Binder design against a DUF4332 domain-containing protein

This site mixes positively charged arginines with nonpolar side chains and exposed loop backbone, so a binder has to meet charge, hydrophobic surface and hydrogen-bonding groups side by side. The target is a DUF4332 domain-containing protein from Aphanocapsa feldmannii, and the binder is an 83-residue helical minibinder. All structures and binding outcomes here are computed, not measured.

Target sequence: MLPDVPRHLRQEARALEACGIDSWAALSRLDDGALARAVRLHGADLRRLRRLRGQALLMQGTGLAVHEAAALLYAGIADVKGLATSQPEQLHRHIGRLTRALGGRAIPCPSLATVQRWVVAARRCRG

Starting binder: SRRERNRKLARKLQRELQRLVEEFKAAVDNYEKAEKVLRKAERLYERISEKLDPHGSGPFERVADKVELFLILIQLYLARQAQ

Folding the sequences together gives this model.
Amino acid sequence: MLPDVPRHLRQEARALEACGIDSWAALSRLDDGALARAVRLHGADLRRLRRLRGQALLMQGTGLAVHEAAALLYAGIADVKGLATSQPEQLHRHIGRLTRALGGRAIPCPSLATVQRWVVAARRCRG
Amino acid sequence: SRRERNRKLARKLQRELQRLVEEFKAAVDNYEKAEKVLRKAERLYERISEKLDPHGSGPFERVADKVELFLILIQLYLARQAQ
């Protein structure tokens, strides 16, 4: 099963495992037809599978953790190219606003240095 | 109109999310209360999921995205408290 999957997505992770997909790298390579098969054969939700694949795509080559990729996706960063072209200070402020709005002080916001490392890693993936 | 009713309902669901967010913030030093908020947020997410357009557009998508991020953040909090 995909490692570190959030609890609300465990059904989707089980469906992917039944299709032979148990790594984020493998998930990042699936096309829409493969996701549709997981829906038909194992009862997964297509929207949630597309979200997991989006997270997988962001993780490849960047070293992002699962929750970091998820936060970036919800902040509007859809892929490595979008991350690579981001202004780190602007992205940091946006992620901070989202995180504080939803979790307050319970969840630390990523530092500017952390966001800078994400952007640098994404730029290295582009070459 | 249906569009207008759906926008009104989406705003209502957003307010429900905001109440859960405040409940979570008040529960940050109480694992059991924070876990209850997670369960409430999961139920809210399932209710919103029933309203999502199969084509991936409509007024409920933004609220669903916010609830999903909230679920991820609470789960991170709970995982850290369990360590």
């Amino acid at each position: 099963m995909l490692p570190d999957v959030p609890r609300h997505l465990r059904q989707e992770a089980r469906a992917l495992e039944a299709c032979g997909i148990d790594s984020w790298a493998a998930l990042s390579r699936l096309d829409d037809g493969a996701l549709a098969r997981a829906v038909r054969l194992h009862g997964a939700d297509l929207r949630r599978l597309r979200r997991l694949r989006g997270q997988a795509l962001l993780m490849q080559g960047t070293g992002l953790a699962v929750h970091e990729a998820a936060a970036l996706l919800y902040a509007g960063i859809a892929d490595v190219k979008g991350l690579a072209t981001s202004q780190p200070e602007q992205l940091h402020r946006h992620i901070g606003r989202l995180t504080r709005a939803l979790g307050g002080r319970a969840i630390p916001c990523p530092s500017l240095a952390t966001v800078q490392r994400w952007v640098v890693a994404a730029r290295r993936c582009r070459g | 109109s249906r569009r207008e009713r759906n926008r009104k309902l989406a705003r209502k669901l957003q307010r429900e999310l905001q109440r859960l967010v405040e409940e979570f913030k008040a529960a940050v030093d109480n694992y059991e209360k924070a876990e209850k908020v997670l369960r409430k947020a999961e139920r809210l997410y399932e209710r919103i999921s029933e309203k999502l357009d199969p084509h991936g557009s409509g007024p409920f998508e933004r609220v669903a995205d916010k609830v999903e991020l909230f679920l991820i953040l609470i789960q991170l909090y709970l995982a850290r408290q369990a360590q």

At the start, the binder's first helix lies along target residues 102 to 106, its second faces Arg7, His8, Arg47 and Arg48, and its third spans the site. Each variant is built on the baseline, the best design so far, and compared with it.

Consider F24L, L69M and I72H, which together are predicted to worsen binding greatly. In the baseline, binder Phe24 rests against target Gly103 and Ala106, Leu69 against Ala71, Tyr74 and Leu102, and Ile72 against Pro6 and His67. The variant has no reliable pose. Reshaping these nonpolar contacts at once may be too disruptive, but no single edit can be blamed.

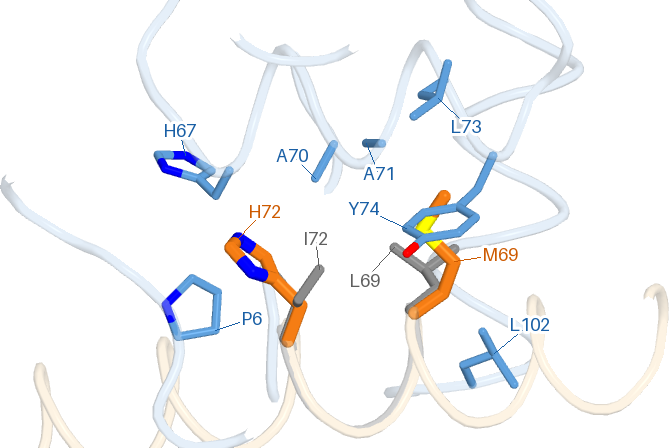
I72H and L69M laid onto the earlier pose near target Pro6, His67, Tyr74 and Leu102, with old side chains gray, new ones orange and target residues blue. These views use one predicted model apiece and draw its polar contacts as dashes; the text goes by what most predictions agree on, which may be fewer bonds.

The E35K, E68V and L76P variant should, by prediction, bind far less tightly than the baseline. Valine cannot make binder Glu68's salt bridge to target Arg47 or its hydrogen bond to Tyr74. Proline may distort the helix where binder Leu76 meets target His67, and Lys35 brings positive charge near target Arg7. With no dependable pose, these remain inferences.

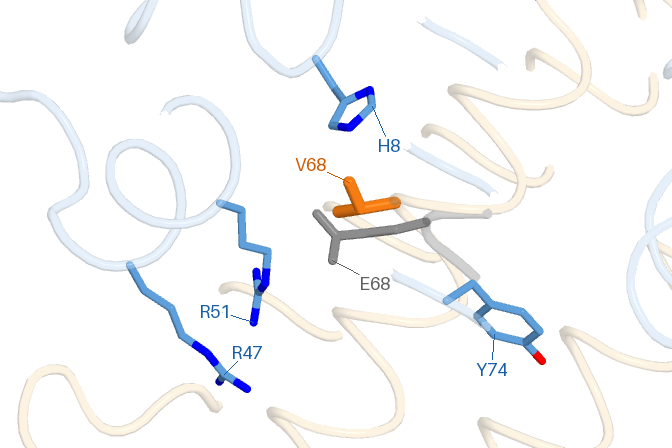
E68V with target His8, Arg47, Arg51 and Tyr74.

With V21Y and D65Q, the modelled binder holds the target about as tightly as the baseline, which stays in place. Binder Tyr21 touches target Leu102 as valine does. Binder Gln65 gives up the aspartate's salt bridges to target Arg47 and Arg51 and simply leans on Arg51, while binder Phe24 gains target Ile107. Either those bridges are dispensable here or other changes offset them.

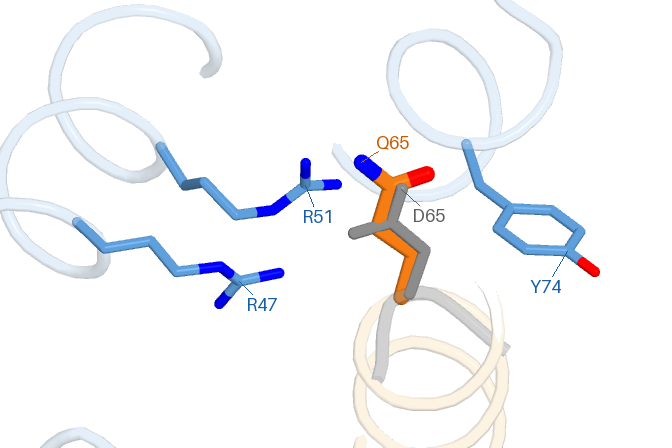
D65Q with target Arg47, Arg51 and Tyr74.

For the E61D and L69V variant, we'd expect binding to be much weaker than the baseline's. Both edits keep the chemistry but shorten the side chain. Binder Asp61 might fall short of target Arg47, and Val69 might fit poorly among target Ala71, Tyr74 and Leu102, but the pose is too uncertain to tell.

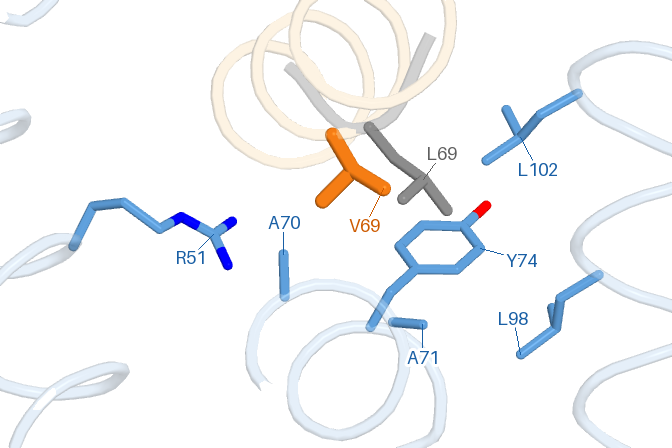
L69V with target Ala71, Tyr74, Leu98 and Leu102.

As a result of K25R, G58P and L76Q, predicted affinity rises, and all three edits enter the baseline. Binder Lys25 merely lies against target Gly103 and Gly104, whereas Arg25 hydrogen-bonds to the backbone of Arg100 and Ala101, at a helix end where free carbonyls suit a guanidinium group. Binder Gln76 keeps the contact with target His67 and adds a hydrogen bond. Position 58 has no lasting contact either way. The new bonds plausibly help, though no edit is isolated.

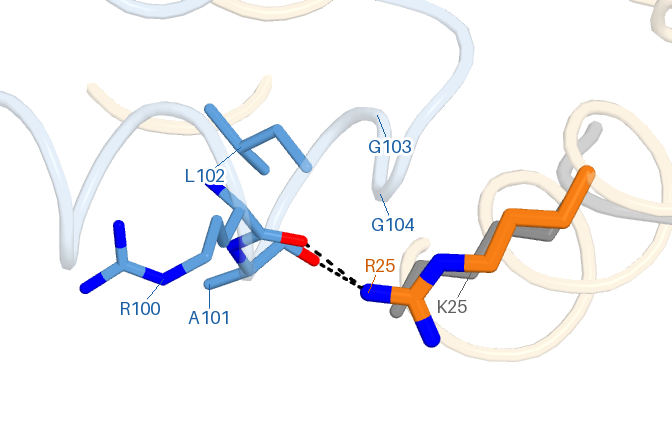
K25R with target Arg100, Ala101, Gly103 and Gly104.

Consider L38Y and D65Q, which tend to worsen computed binding. Binder Tyr38 lies against target Arg7 as leucine does. Binder Gln65 retains target Tyr74 but loses the bridges to Arg47 and Arg51, and binder Glu68 also lets go of Arg47. Since D65Q is tolerated alongside V21Y, its effect may depend on context, or the tyrosine may carry the cost.

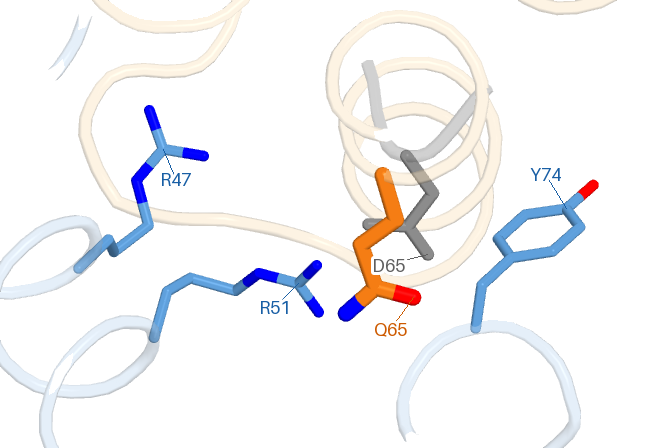
D65Q with target Arg47, Arg51 and Tyr74.

The R39L and L71F variant is expected to bind far less tightly than the baseline. Binder position 39 only grazes target Arg7 before and after, and Phe71 sits against target His8 as Leu71 does. The larger ring may fit poorly, but the contacts do not explain so large a drop.

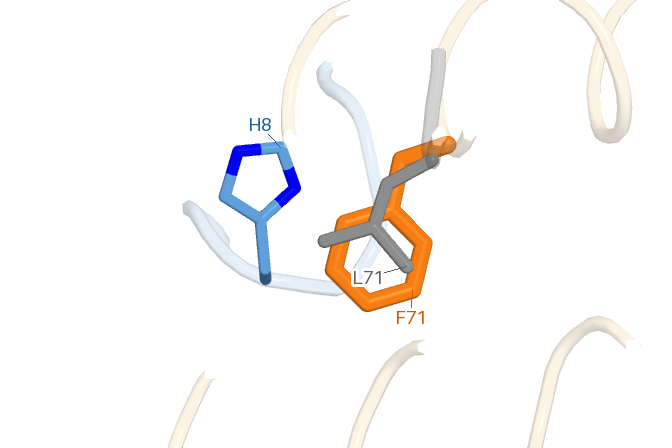
L71F with target His8.

With L69Q and L73A, the binder is predicted to hold the target much more loosely. Binder Gln69 leaves target Leu102 and only brushes Tyr74, while binder Ala73 keeps target Ile107 but no longer reaches Leu102. Uncovering that leucine from both positions probably costs hydrophobic burial. Binder Arg25 also loses its bond to target Ala101.

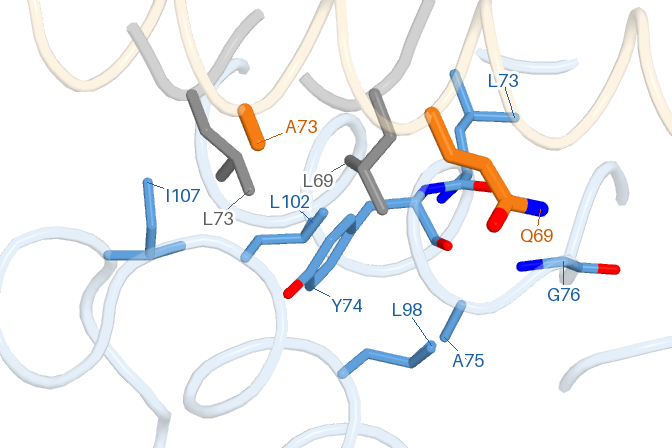
L69Q and L73A with target Tyr74, Leu98, Leu102 and Ile107.

For the R7E, L69M and F70H variant, we'd expect binding to be weaker than the baseline's. Binder position 7 stays off the interface. Binder Met69 adds target Ala71 and Leu98 to its neighbors, and His70 keeps the phenylalanine's contact with target Leu102 while bonding to its backbone. These gains may be outweighed by a more polar ring beside a leucine, or by the lost bridge from binder Glu68 to target Arg47.

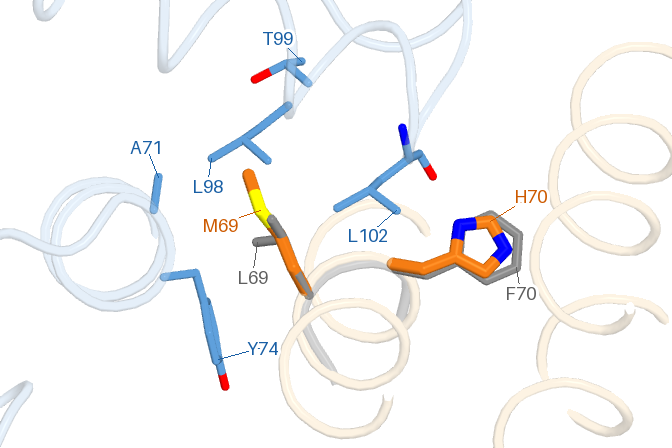
L69M and F70H with target Ala71, Tyr74, Leu98 and Leu102.

As a result of R39D, F70H and Q75E, modelled affinity falls. Binder Asp39 forms a salt bridge with target Arg7, His70 again bonds to the backbone of target Leu102, and Glu75 preserves the glutamine's contacts with target Pro6 and Arg7. However, binder Tyr45 loses its hydrogen bond to target Arg48, and Glu68 its bridge to Arg47. A new charge pair does not guarantee a better prediction.

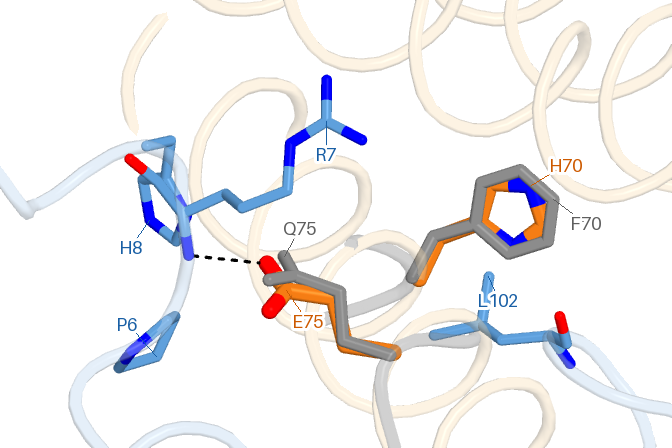
Q75E and F70H with target Pro6, Arg7, His8 and Leu102.

Consider V21S and R25L, which are predicted to worsen binding. Binder Ser21 stays against target Leu102 and adds a bond to its backbone. Leu25 cannot make the arginine's hydrogen bonds to target Arg100 and Ala101, and only skims the following loop. This fits a useful role for binder Arg25 in this pose, although the serine may contribute to the loss.

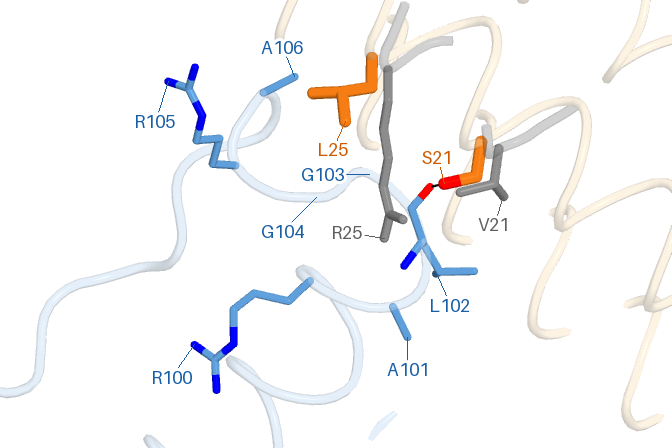
R25L and V21S with target Arg100, Ala101, Leu102 and Ala106.

The E35K and L73V variant should bind far less tightly than the baseline, according to the prediction. Binder Lys35 loses the glutamate's marginal contact with target Arg7. Binder Val73, like alanine before it, keeps target Ile107 but misses Leu102, and binder Tyr77 comes off target Ala106. Position 73 seems to need leucine's reach, though repulsion between Lys35 and target Arg7 could also matter.

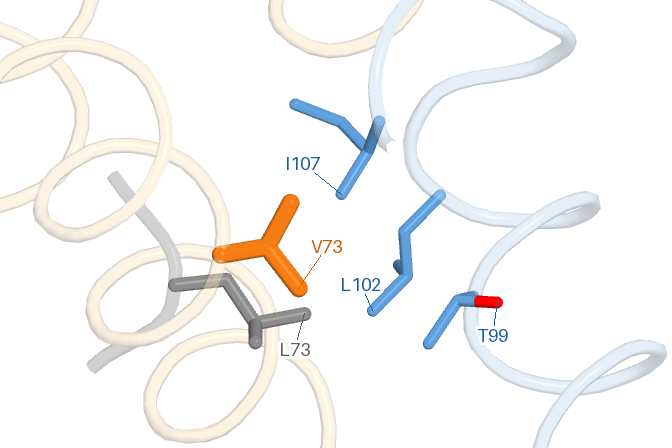
L73V with target Thr99, Leu102 and Ile107.

With L38W, D65N and F70H, the modelled binder holds the target more loosely. Binder Trp38 lies against target Arg7 as leucine does, Asn65 loses the bridges to target Arg47 and Arg51, and His70 repeats its backbone bond to target Leu102. Binder Tyr45 also leaves target Arg48. Every variant with His70 so far ranks lower, which makes it a suspect, but it always has company.

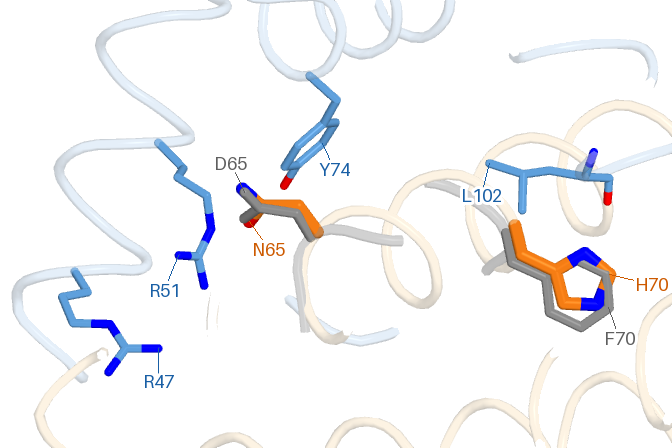
D65N and F70H with target Arg47, Arg51, Tyr74 and Leu102.

For the Y45L and L69M variant, we'd expect binding to be weaker than the baseline's. Binder Leu45 keeps target His8 but, lacking a ring and hydroxyl, neither lies against Arg48 nor bonds to it. Binder Met69 again spreads to target Ala71 and Leu98. That broader contact either fails to repay the loss at Arg48 or is itself unfavorable.

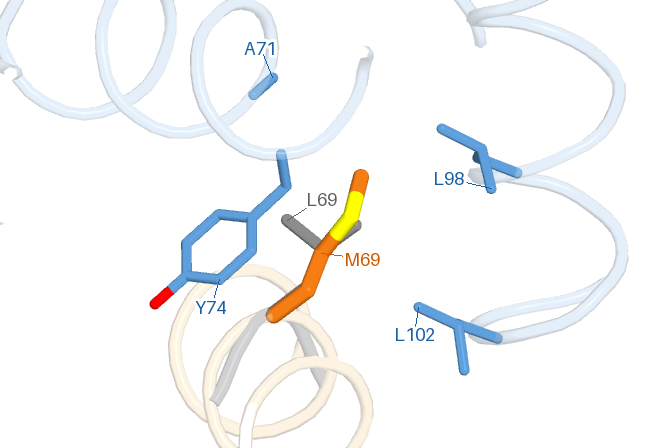
L69M with target Ala71, Tyr74, Leu98 and Leu102.

As a result of E42Q, L69F and L71T, predicted affinity drops sharply. Neutral binder Gln42 loses the salt bridge to target Arg7, Thr71 no longer holds target His8, and the bulky Phe69 adds target Ala71. The binder shifts, and its Tyr45 and Ser49 release target Arg48. Weaker anchoring at Arg7 and His8 is a plausible cause, as is crowding at position 69.

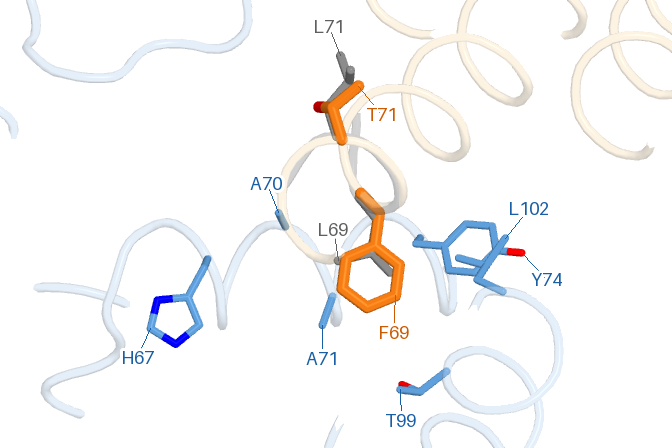
L69F and L71T with target Ala71, Tyr74 and Leu102, with the old binder laid onto the new pose.

Consider L38D and L69S, which are predicted to improve binding greatly and are both carried forward. Binder Asp38 turns a nonpolar contact with target Arg7 into a salt bridge, alongside Glu42. Binder Ser69 leaves target Leu102, hydrogen-bonds to the backbone of Ala70 and nestles against the target's Leu73 and Tyr74. The pose shifts: binder Phe24 moves onto target Leu102, Val21 moves to Ala101, and Glu46 pairs with Arg48. The small serine may permit this new seating while the aspartate secures it, but their shares cannot be separated.

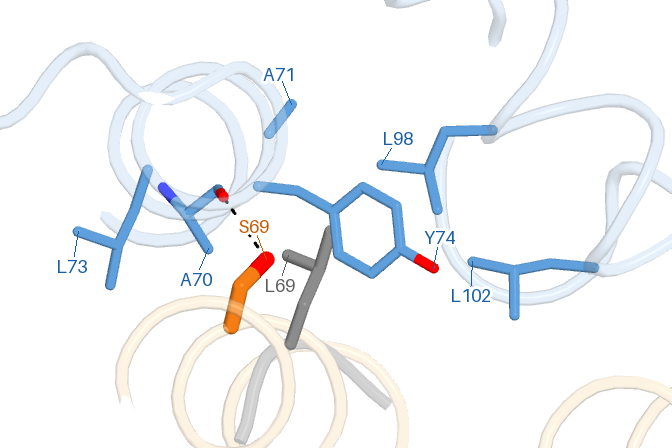
L69S with target Ala70, Leu73, Tyr74 and Leu102.

This variant is the best design overall, carrying K25R, L38D, G58P, L69S and L76Q. Its modelled interface is confident, and its predicted binding is far better than the starting binder's.

Final binder: SRRERNRKLARKLQRELQRLVEEFRAAVDNYEKAEKVDRKAERLYERISEKLDPHGSPPFERVADKVESFLILIQQYLARQAQ

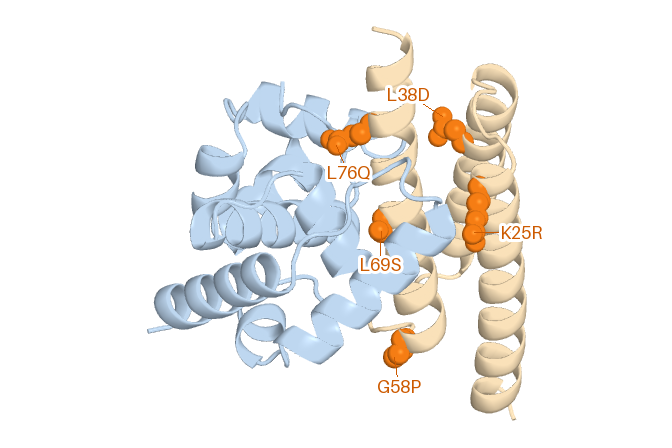
The final complex, with the target pale blue, the binder pale orange and side chains that differ from the start as orange spheres.

The predictions favor acidic binder residues facing the target's arginines: Asp38 and Glu42 at Arg7, Glu46 at Arg48, Asp65 at Arg47 and Glu68 at Arg51. Binder Tyr45 covers target His8 and Arg48, with Ser49 bonding to the latter. The nonpolar core has binder Phe24 and Phe70 on target Leu102, Leu71 on His8, Ile72 on Pro6 and Ala70, and Leu73 on His67, Ala70 and Ile107.

Polar groups that reach target backbone complete the interface: binder Ser69 to Ala70, Gln75 to Arg7, and Arg80 to Arg105 and Ala106. At position 69 the favored residue is small and polar, at least when paired with Asp38. Binder Arg25 and Gln76 make no steady contacts in the final pose, so their value there is uncertain.

The predictions disfavor variants that shorten binder Leu73, replace Tyr45 or Leu71, neutralize Glu42, or put lysine at 35, histidine at 70 or a larger side chain at 69. Each of these comes bundled with other edits, so they are cautions rather than isolated effects.